# A minibinder at the sheet edge of ribosomal RNA small subunit methyltransferase I

This site on bacterial ribosomal RNA small subunit methyltransferase I poses a mixed chemical problem. A strand offers backbone hydrogen bonds, but the hydrophobic side chains around it lie among lysines and arginines, which are costly to strip of water. An 84-residue minibinder meets this surface mainly with two strands and a helix. All structures and binding effects here are computed, not measured.

Target sequence: MTSGTLYVIGLPIGNLKDISHHAQEVLQKLNILACEDTRHAFQLLKDLNLPHNKKLISLYKDNEQRRVPILLKLLKEGNDIGLIVSRGMPLISDPGYVCIREIIQQNIPLHILPGPSACTAALAISGLPPDKFVFLGFPPRKPGKQKNFFEKYAKLEITLIFYESPRRIDKTLHNLEPLFGTWNIAICRELTKIHEEVIRGNYSETLNSLKEKKWLGEMTILISPKI

Starting binder: MLYEVRVENEKAGEMSLWVPADSAEEVDSDPEFDRVFRLLASPSSRVRIRVEPLDGDPDDTPLAEEIARRLRRRLRRVRRELRR

The two are predicted to dock like this:
């Protein structure tokens, strides 16, 4: 029996019109999806007017180790499986790496359907130097660990990109001001949506101007030294 | 062992989940079902749960039935919380 194929499928980051025609065609045909949040996957398929009677298997950080053997078995039995996350490209700050590593090691067919990523979309409109950058994911929560983490990357003197939640952004920006107060910053939220916003400026000046701002949704933050 | 759990709301549609379980306790303790039930539960509409072993083996039917009973109990608990 020939193995099935795992399809890694990029999805919109906020605007459903951003789904590729190829991703739609593949999602139309696939019967099984491994997804970070089965609730969101069900609703996404309905919103896209795609078949939503697919078989959904959860795959998230805490269960990935237990799900990988099950996905491998299904693939070896000849089933095609789509890997999706709630928004954007799988594996960018999302689970799935353990799965992909095992798929490759066992020579199971692997196929990519590219899609948007908040990281690169934010960089493109940030006004910050795009030629070299480091994507840092979500930073550590504890202030001391967070400072130590960023100190290593400050030495590179290139654009740094990270994600932050509305609950934590004010605390994180204040905690990092001693390292980056003279740098430039761009804060991107609601990318591709009606209320898309990009705030740009000097780090310390921008932080001061935002003291009364109420944040909604996850944000992409970019910082870069002054040229 | 893989089980197909179908959760159907007459207005919102049906979710089909493939769930590994060696015991009904594993499924009963999985927090994902609270989220699914909160999506699909409505005070004014019926929700039905069906559980079947994926391979159709009759020896797995008693565990599938126990899973269904536990999930239905859990659904009732979620519905009570939503009415508050």
């Amino acid at each position: 029996m020939t193995s099935g194929t795992l399809y890694v499928i990029g999805l919109p980051i906020g605007n459903l019109k951003d789904i590729s025609h190829h991703a739609q065609e593949v999602l139309q045909k696939l019967n099984i999806l491994a997804c970070e949040d089965t609730r969101h996957a069900f609703q996404l398929l309905k919103d896209l007017n795609l078949p939503h009677n697919k078989k959904l298997i959860s795959l998230y950080k805490d269960n990935e180790q237990r799900r990988v053997p099950i996905l491998l078995k299904l693939l070896k039995e000849g089933n095609d499986i789509g890997l999706i996350v709630s928004r954007g490209m799988p594996l960018i700050s999302d689970p799935g790496y353990v799965c992909i590593r095992e798929i490759i090691q066992q020579n199971i067919p692997l196929h990519i359907l590219p899609g948007p990523s908040a990281c690169t979309a934010a960089l493109a409109i940030s006004g910050l130097p795009p030629d070299k950058f480091v994507f840092l994911g979500f930073p550590p929560r504890k202030p001391g660990k967070q400072k130590n983490f960023f100190e290593k990357y400050a030495k590179l003197e290139i654009t740094l990109i990270f994600y932050e939640s509305p609950r934590r952004i004010d605390k994180t920006l204040h905690n990092l001001e001693p390292l980056f107060g003279t740098w430039n910053i761009a804060i991107c939220r609601e990318l591709t949506k009606i209320h898309e916003e990009v705030i740009r400026g000097n780090y310390s000046e921008t932080l001061n101007s935002l003291k009364e701002k109420k944040w909604l949704g996850e944000m992409t933050i970019l910082i870069s030294p002054k040229i | 062992m893989l089980y197909e759990v179908r959760v159907e709301n007459e207005k919102a549609g049906e979710m089909s989940l493939w769930v590994p379980a060696d015991s009904a306790e594993e499924v009963d303790s999985d927090p994902e079902f609270d989220r699914v039930f909160r999506l699909l539960a409505s005070p004014s509409s019926r929700v039905r749960i069906r559980v079947e072993p994926l391979d159709g083996d009759p020896d797995d039917t008693p565990l599938a039935e126990e899973i269904a009973r536990r999930l239905r109990r859990r659904l009732r608990r979620v519905r009570r919380e939503l009415r508050r």

Substitutions are always in the binder, and each mutant is compared with the template, the best design so far.

## p.Arg6Lys/p.Glu14Ala/p.Leu17Phe

Binder Arg6 lies near target Lys55; on binder strand 2, Glu14 grazes target Phe42 and His52, and Leu17 rests against target Thr38 and Leu56. Swapping in lysine, alanine and phenylalanine is predicted to leave a much weaker binder. No reliable pose emerges, and the three effects cannot be separated.

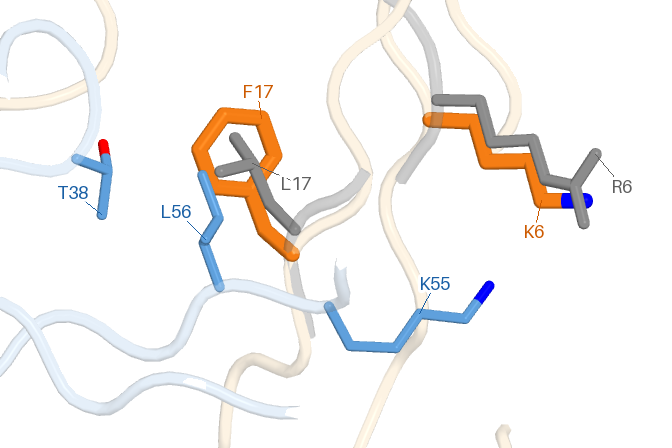
Binder p.Leu17Phe/p.Arg6Lys, with old side chains gray, new ones orange, and target Thr38, Lys55 and Leu56 blue. In every panel, a dashed line is a polar contact in that particular model; only those that persist from model to model count as bonds in the text.

## p.Arg6Glu/p.Asp30Leu

Binder Arg6 reverses its charge beside target Lys55, while loop residue Asp30, which brushes target Tyr60 and Arg67, becomes leucine. Under this pair, computed affinity moves sharply downward. The complex is too uncertain to interpret, though losing an acid near target Arg67 might outweigh any relief of repulsion.

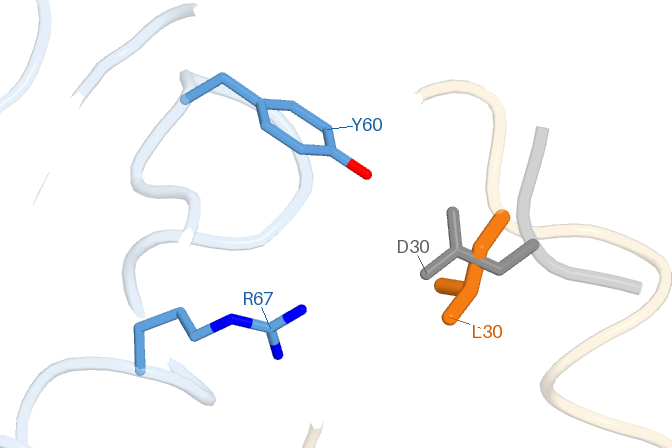
Binder p.Asp30Leu beside target Tyr60 and Arg67.

## p.Ala12Thr/p.Glu32Leu

Threonine replaces binder Ala12, whose backbone hydrogen-bonds to target Lys46, and leucine replaces Glu32 of helix 2, which hydrogen-bonds to target Thr38 and Ser58. The modelled grip loosens greatly. No dependable placement is found, but leucine cannot make glutamate's side-chain hydrogen bonds, a plausible cost.

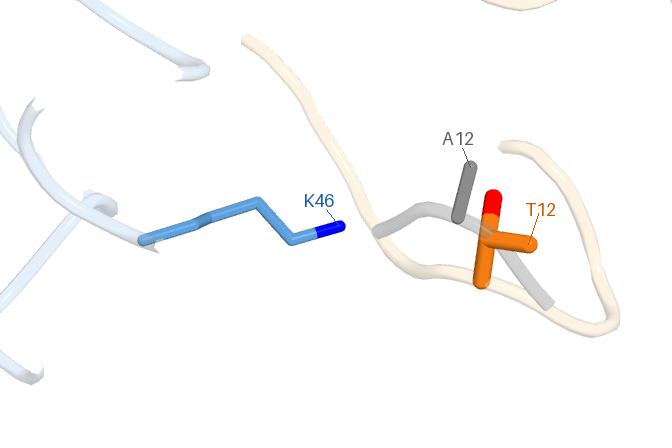
Binder p.Ala12Thr overlaid on the template's pose, with target Lys46.

## p.Ala12Val/p.Pro20Glu

Binder Ala12, beside target Lys46, now becomes valine, and Pro20, lying against target Arg67 and Ile70, becomes glutamate. These strand 2 substitutions are expected to give a far weaker binder. The new contacts are uncertain; a carboxylate beside target Ile70 may be unwelcome.

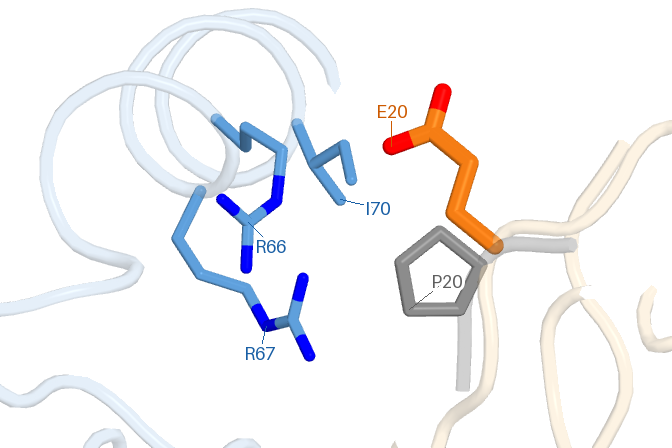
Binder p.Pro20Glu overlaid on the template's pose, with target Arg66, Arg67 and Ile70.

## p.Arg6Leu/p.Glu14Asp

Leucine removes binder Arg6's charge near target Lys55, and aspartate shortens Glu14 at the fringe of target Phe42 and His52. Predicted affinity moves downward, without a trustworthy pose. Removing the like charge is apparently not enough in this combination.

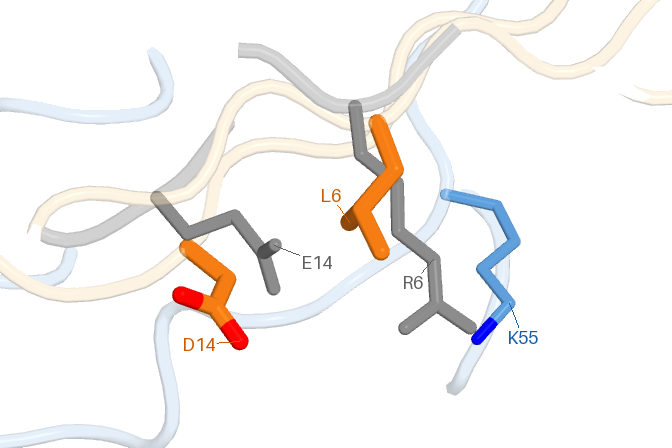
Binder p.Glu14Asp/p.Arg6Leu with target Lys55.

## p.Glu4Asp/p.Glu14His/p.Trp18Gln

Besides the peripheral Glu14, this mutant alters binder Glu4, salt-bridged to target Lys55, and binder Trp18, which covers target Ile32, Lys55, Ile57 and Leu74. The computed grip slackens severely. No clear pose remains, perhaps because glutamine cannot replace the indole's broad nonpolar face and aspartate has less reach.

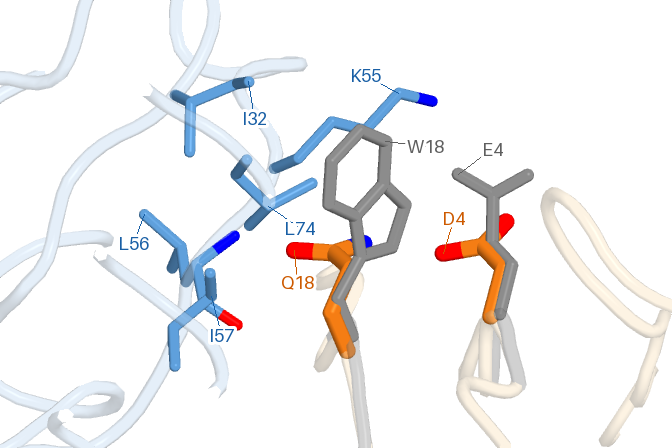
Binder p.Trp18Gln/p.Glu4Asp overlaid on the template's pose, with target Ile32, Lys55, Ile57 and Leu74.

## p.Leu17Arg

Binder Leu17, seated against target Thr38 and Leu56, becomes arginine. This swap alone is predicted to make a much weaker binder. The mutant has no convincing placement, probably because a long, charged side chain fits poorly beside the paired strands.

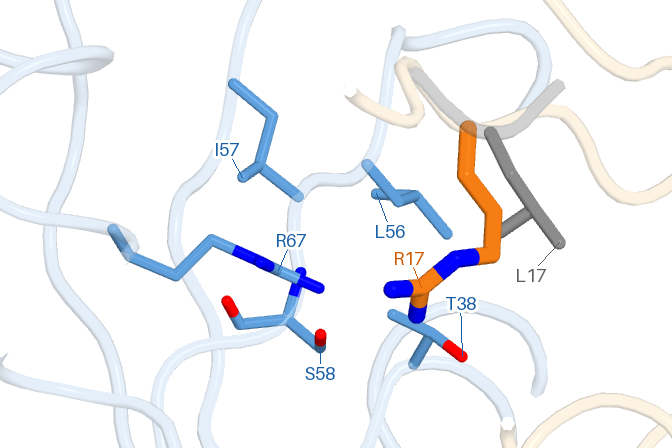
Binder p.Leu17Arg overlaid on the template's pose, with target Thr38, Leu56 and Ser58.

## p.Leu2Ser

Serine replaces binder Leu2, which reaches from strand 1 to target Ile70 and Leu74. Modelled affinity falls steeply, and the pose becomes uncertain. Serine is presumably too small and polar to cover this hydrophobic patch.

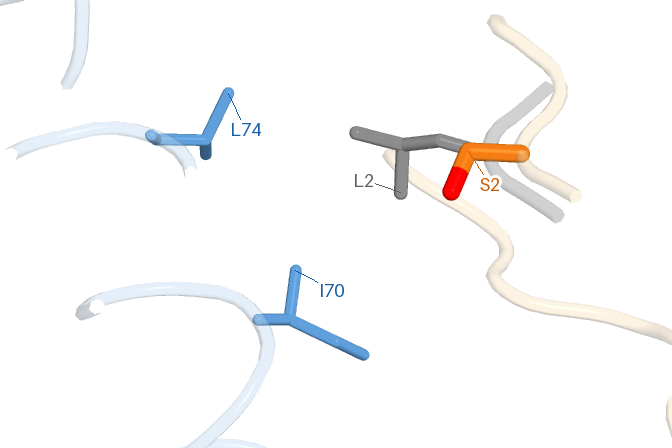
Binder p.Leu2Ser overlaid on the template's pose, with target Ile70 and Leu74.

## p.Leu39Phe

Phenylalanine replaces Leu39 on binder helix 2, where it contacts target Arg39 and Phe42. The predicted grip tightens greatly, and this mutant replaces the starting design as template. The ring keeps both partners, while binder Glu32 loses its packing against target Thr38. A flat aromatic face probably suits the neighbouring guanidinium and phenyl groups better.

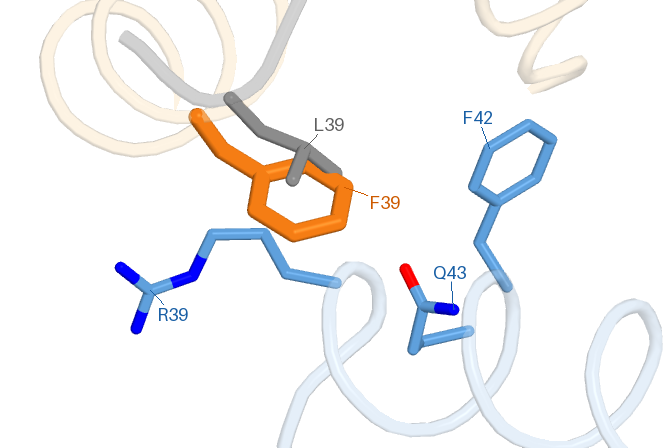
Binder p.Leu39Phe with target Arg39, Phe42 and Gln43.

## p.Ser16Trp/p.Val36Gln/p.Phe39Glu

Binder Ser16 touches target Lys55 and pairs its backbone with target Leu56; binder Val36 skims target Thr38 and Arg39; binder Phe39 meets target Arg39 and Phe42. Swapping in tryptophan, glutamine and glutamate is expected to leave a far weaker binder. Without a reliable pose, both the lost ring and crowding at the strand pairing remain plausible causes.

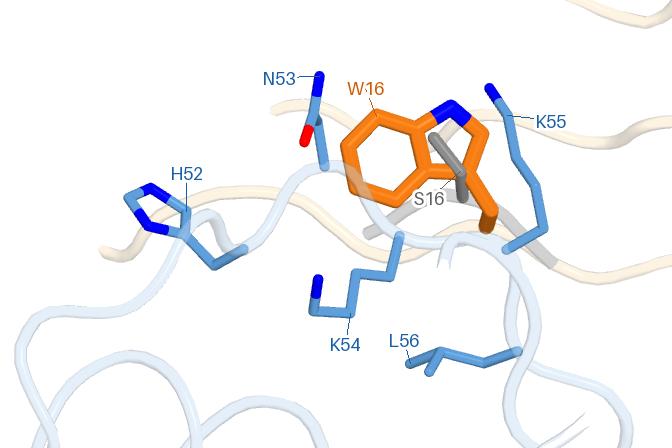
Binder p.Ser16Trp overlaid on the template's pose, with target His52 through Leu56.

## p.Ser16Thr/p.Leu40Met/p.Asp60Leu

Binder Ser16, beside target Lys55 and Leu56, gains a methyl group, while the helical binder residues Leu40 and Asp60 start without steady target contacts. Under these substitutions, computed affinity moves upward, and all three enter the template.

Binder Thr16 keeps serine's contacts, Met40 just reaches target Phe42, and binder Leu60 stays off the interface. Elsewhere, binder Glu4 loses packing against target Lys55, binder Glu32 loses its hydrogen bond to target Ser58, and binder Arg35 approaches the like-charged target Arg39. These shifts hardly explain the gain; threonine's preference for strands may contribute, but is not tested alone.

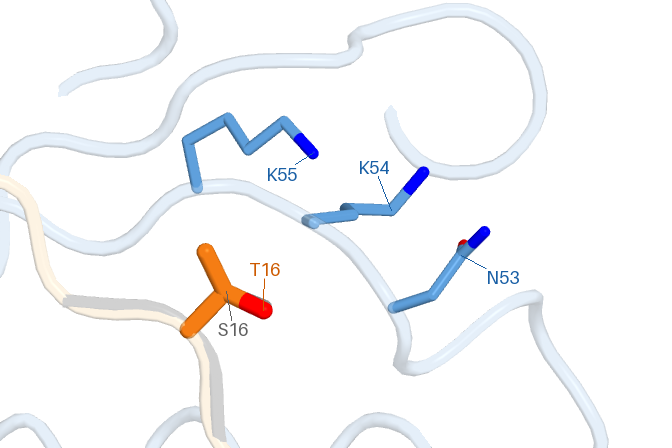
Binder p.Ser16Thr with target Asn53, Lys54 and Lys55.

## p.Pro20Phe/p.Met40Leu

Binder Pro20, against target Arg67 and Ile70, becomes phenylalanine, and binder Met40, grazing target Phe42, reverts to leucine. The modelled grip loosens. The new ring retains only target Ile70, and the leucine has no steady partner, so either loss could matter.

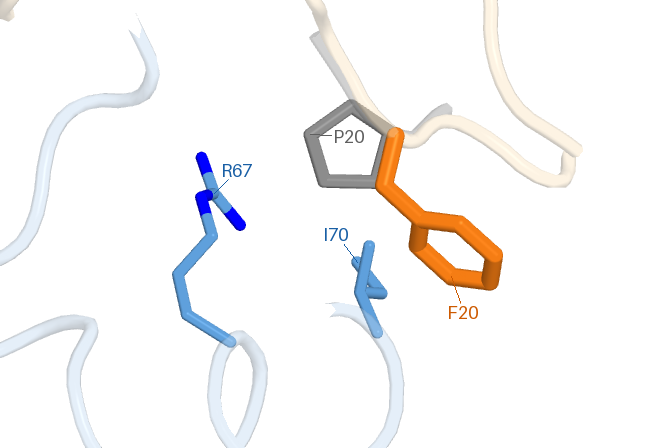
Binder p.Pro20Phe with target Arg67 and Ile70.

## p.Ala12Lys/p.Gly56Pro

Lysine replaces binder Ala12, the backbone partner of target Lys46, and proline replaces Gly56 in a binder loop off the interface. The swap is predicted to give a stronger binder, and both substitutions carry forward. The contacts are unchanged and do not explain it, although proline might stiffen the loop.

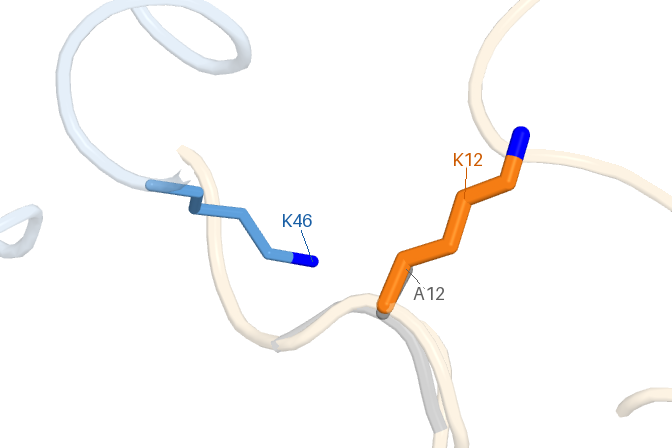
Binder p.Ala12Lys with target Lys46.

## p.Met15Tyr/p.Trp18Asp

Binder Met15, against target Thr38 and Phe42, becomes tyrosine, while binder Trp18, over the patch around target Ile57, becomes aspartate. Computed affinity drops sharply, leaving no credible pose. A carboxylate on that nonpolar patch is a likely penalty, though tyrosine's bulk could also contribute.

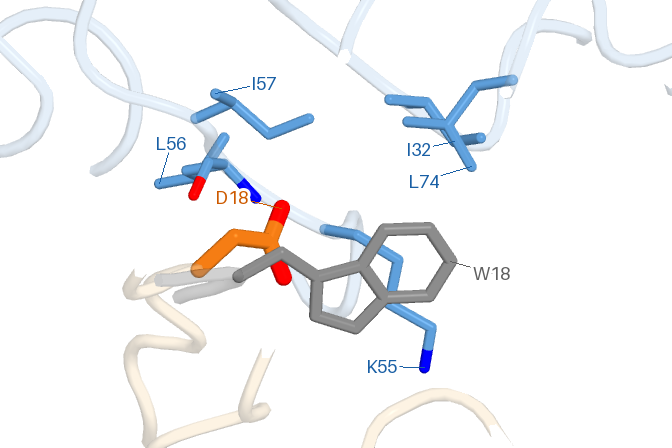
Binder p.Trp18Asp overlaid on the template's pose, with target Ile32, Lys55, Ile57 and Leu74.

## p.Glu10Asp/p.Trp18Tyr/p.Arg35Ala

Binder Trp18 now becomes tyrosine on the same patch, loop residue Glu10, with no steady partner, becomes aspartate, and Arg35, against target Arg39, becomes alanine. The predicted grip loosens. Yet tyrosine keeps tryptophan's partners, alanine touches target Arg39 without repulsion, and binder Glu32 regains its bond to target Ser58. The smaller ring may bury less surface, though its effect is not isolated.

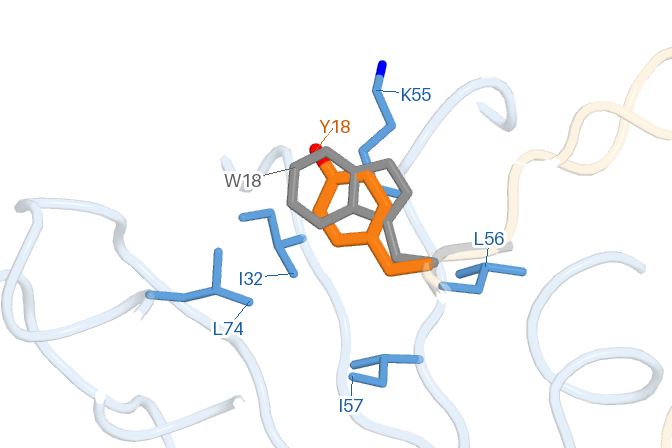
Binder p.Trp18Tyr with target Ile32, Lys55, Ile57 and Leu74.

## p.Phe39Thr

Binder Phe39 lies against target Arg39 and Phe42. Swapping in threonine is expected to leave a weaker binder. The short side chain still reaches target Arg39 but loses target Phe42, suggesting that contact with that ring matters.

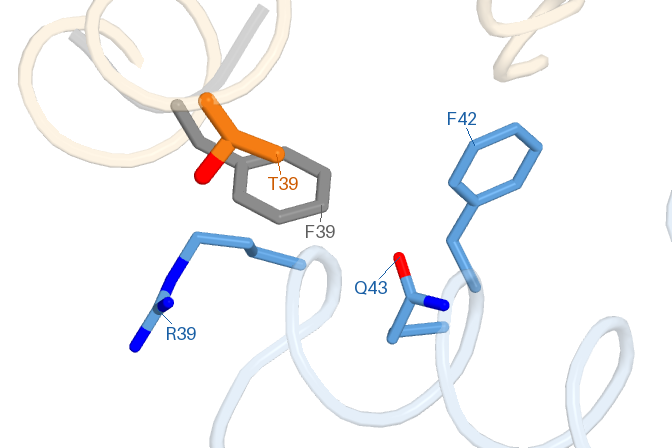
Binder p.Phe39Thr with target Arg39, Phe42 and Gln43.

## p.Phe39Leu

Binder Phe39, with those same two partners, returns to the original leucine. Under this reversion, modelled affinity moves downward. Leucine touches both partners plus target Gln43, binder Glu32 again nestles against target Thr38, and binder Arg35 no longer holds its charge close to target Arg39. Aromatic shape therefore seems to matter more here than additional contacts.

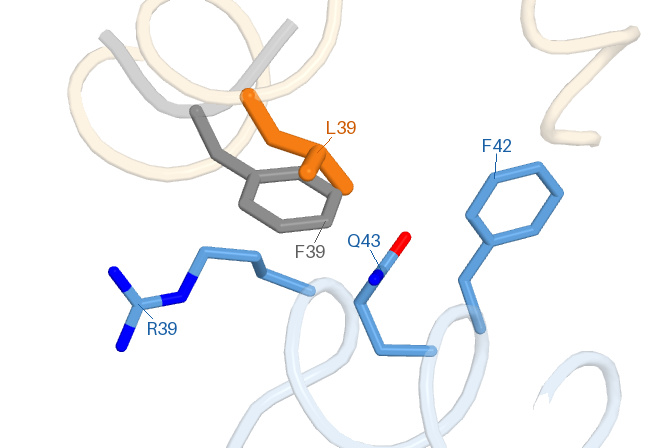
Binder p.Phe39Leu with target Arg39, Phe42 and Gln43.

## p.Glu4Tyr/p.Thr16Tyr/p.Val36Trp

Aromatics replace binder Glu4 and Thr16, both engaging target Lys55, and binder Val36, at the edge of target Thr38 and Arg39. The computed grip loosens greatly. No dependable pose results; tyrosine cannot keep the salt bridge, and the added bulk may obstruct strand pairing.

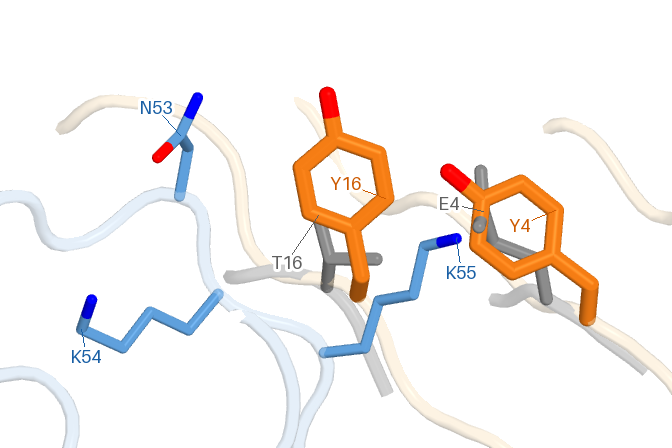
Binder p.Thr16Tyr/p.Glu4Tyr with target Asn53, Lys54 and Lys55.

## What the predictions favor

The best design carries p.Ala12Lys/p.Ser16Thr/p.Leu39Phe/p.Leu40Met/p.Gly56Pro/p.Asp60Leu and is predicted to bind far better than the start, through a confidently modelled interface.

Final binder: MLYEVRVENEKKGEMTLWVPADSAEEVDSDPEFDRVFRFMASPSSRVRIRVEPLDPDPDLTPLAEEIARRLRRRLRRVRRELRR

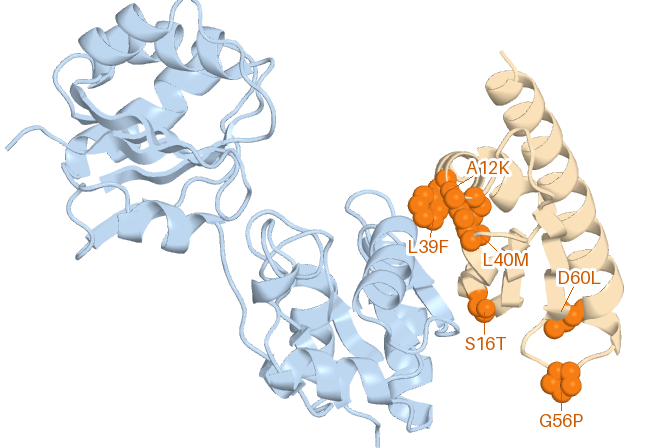
The final complex, with the target pale blue, the binder pale orange, and side chains differing from the start as orange spheres.

The predictions favor a binder strand whose residues 16 and 18 pair with the backbone of target Leu56, flanked by hydrophobic contacts. Single substitutions give the clearest preferences: phenylalanine over leucine or threonine at binder 39, facing target Arg39 and Phe42; leucine over serine at binder 2; and leucine over arginine at binder 17.

Combined substitutions more tentatively support binder Trp18 on the patch around target Ile57, binder Met15 and Pro20 on either side, and a compact residue at binder 16. Binder acids complete the modelled rim: Glu4 pairs with target Lys55, Glu26 with target Arg66, and Glu32 with target Thr38.

The predictions disfavor polar or charged replacements at the hydrophobic anchors and, less certainly, large rings at binder 16. Although the site is basic, no mutant that removes a positive charge from binder 6 or 35 improves predicted binding, but each also carries other substitutions.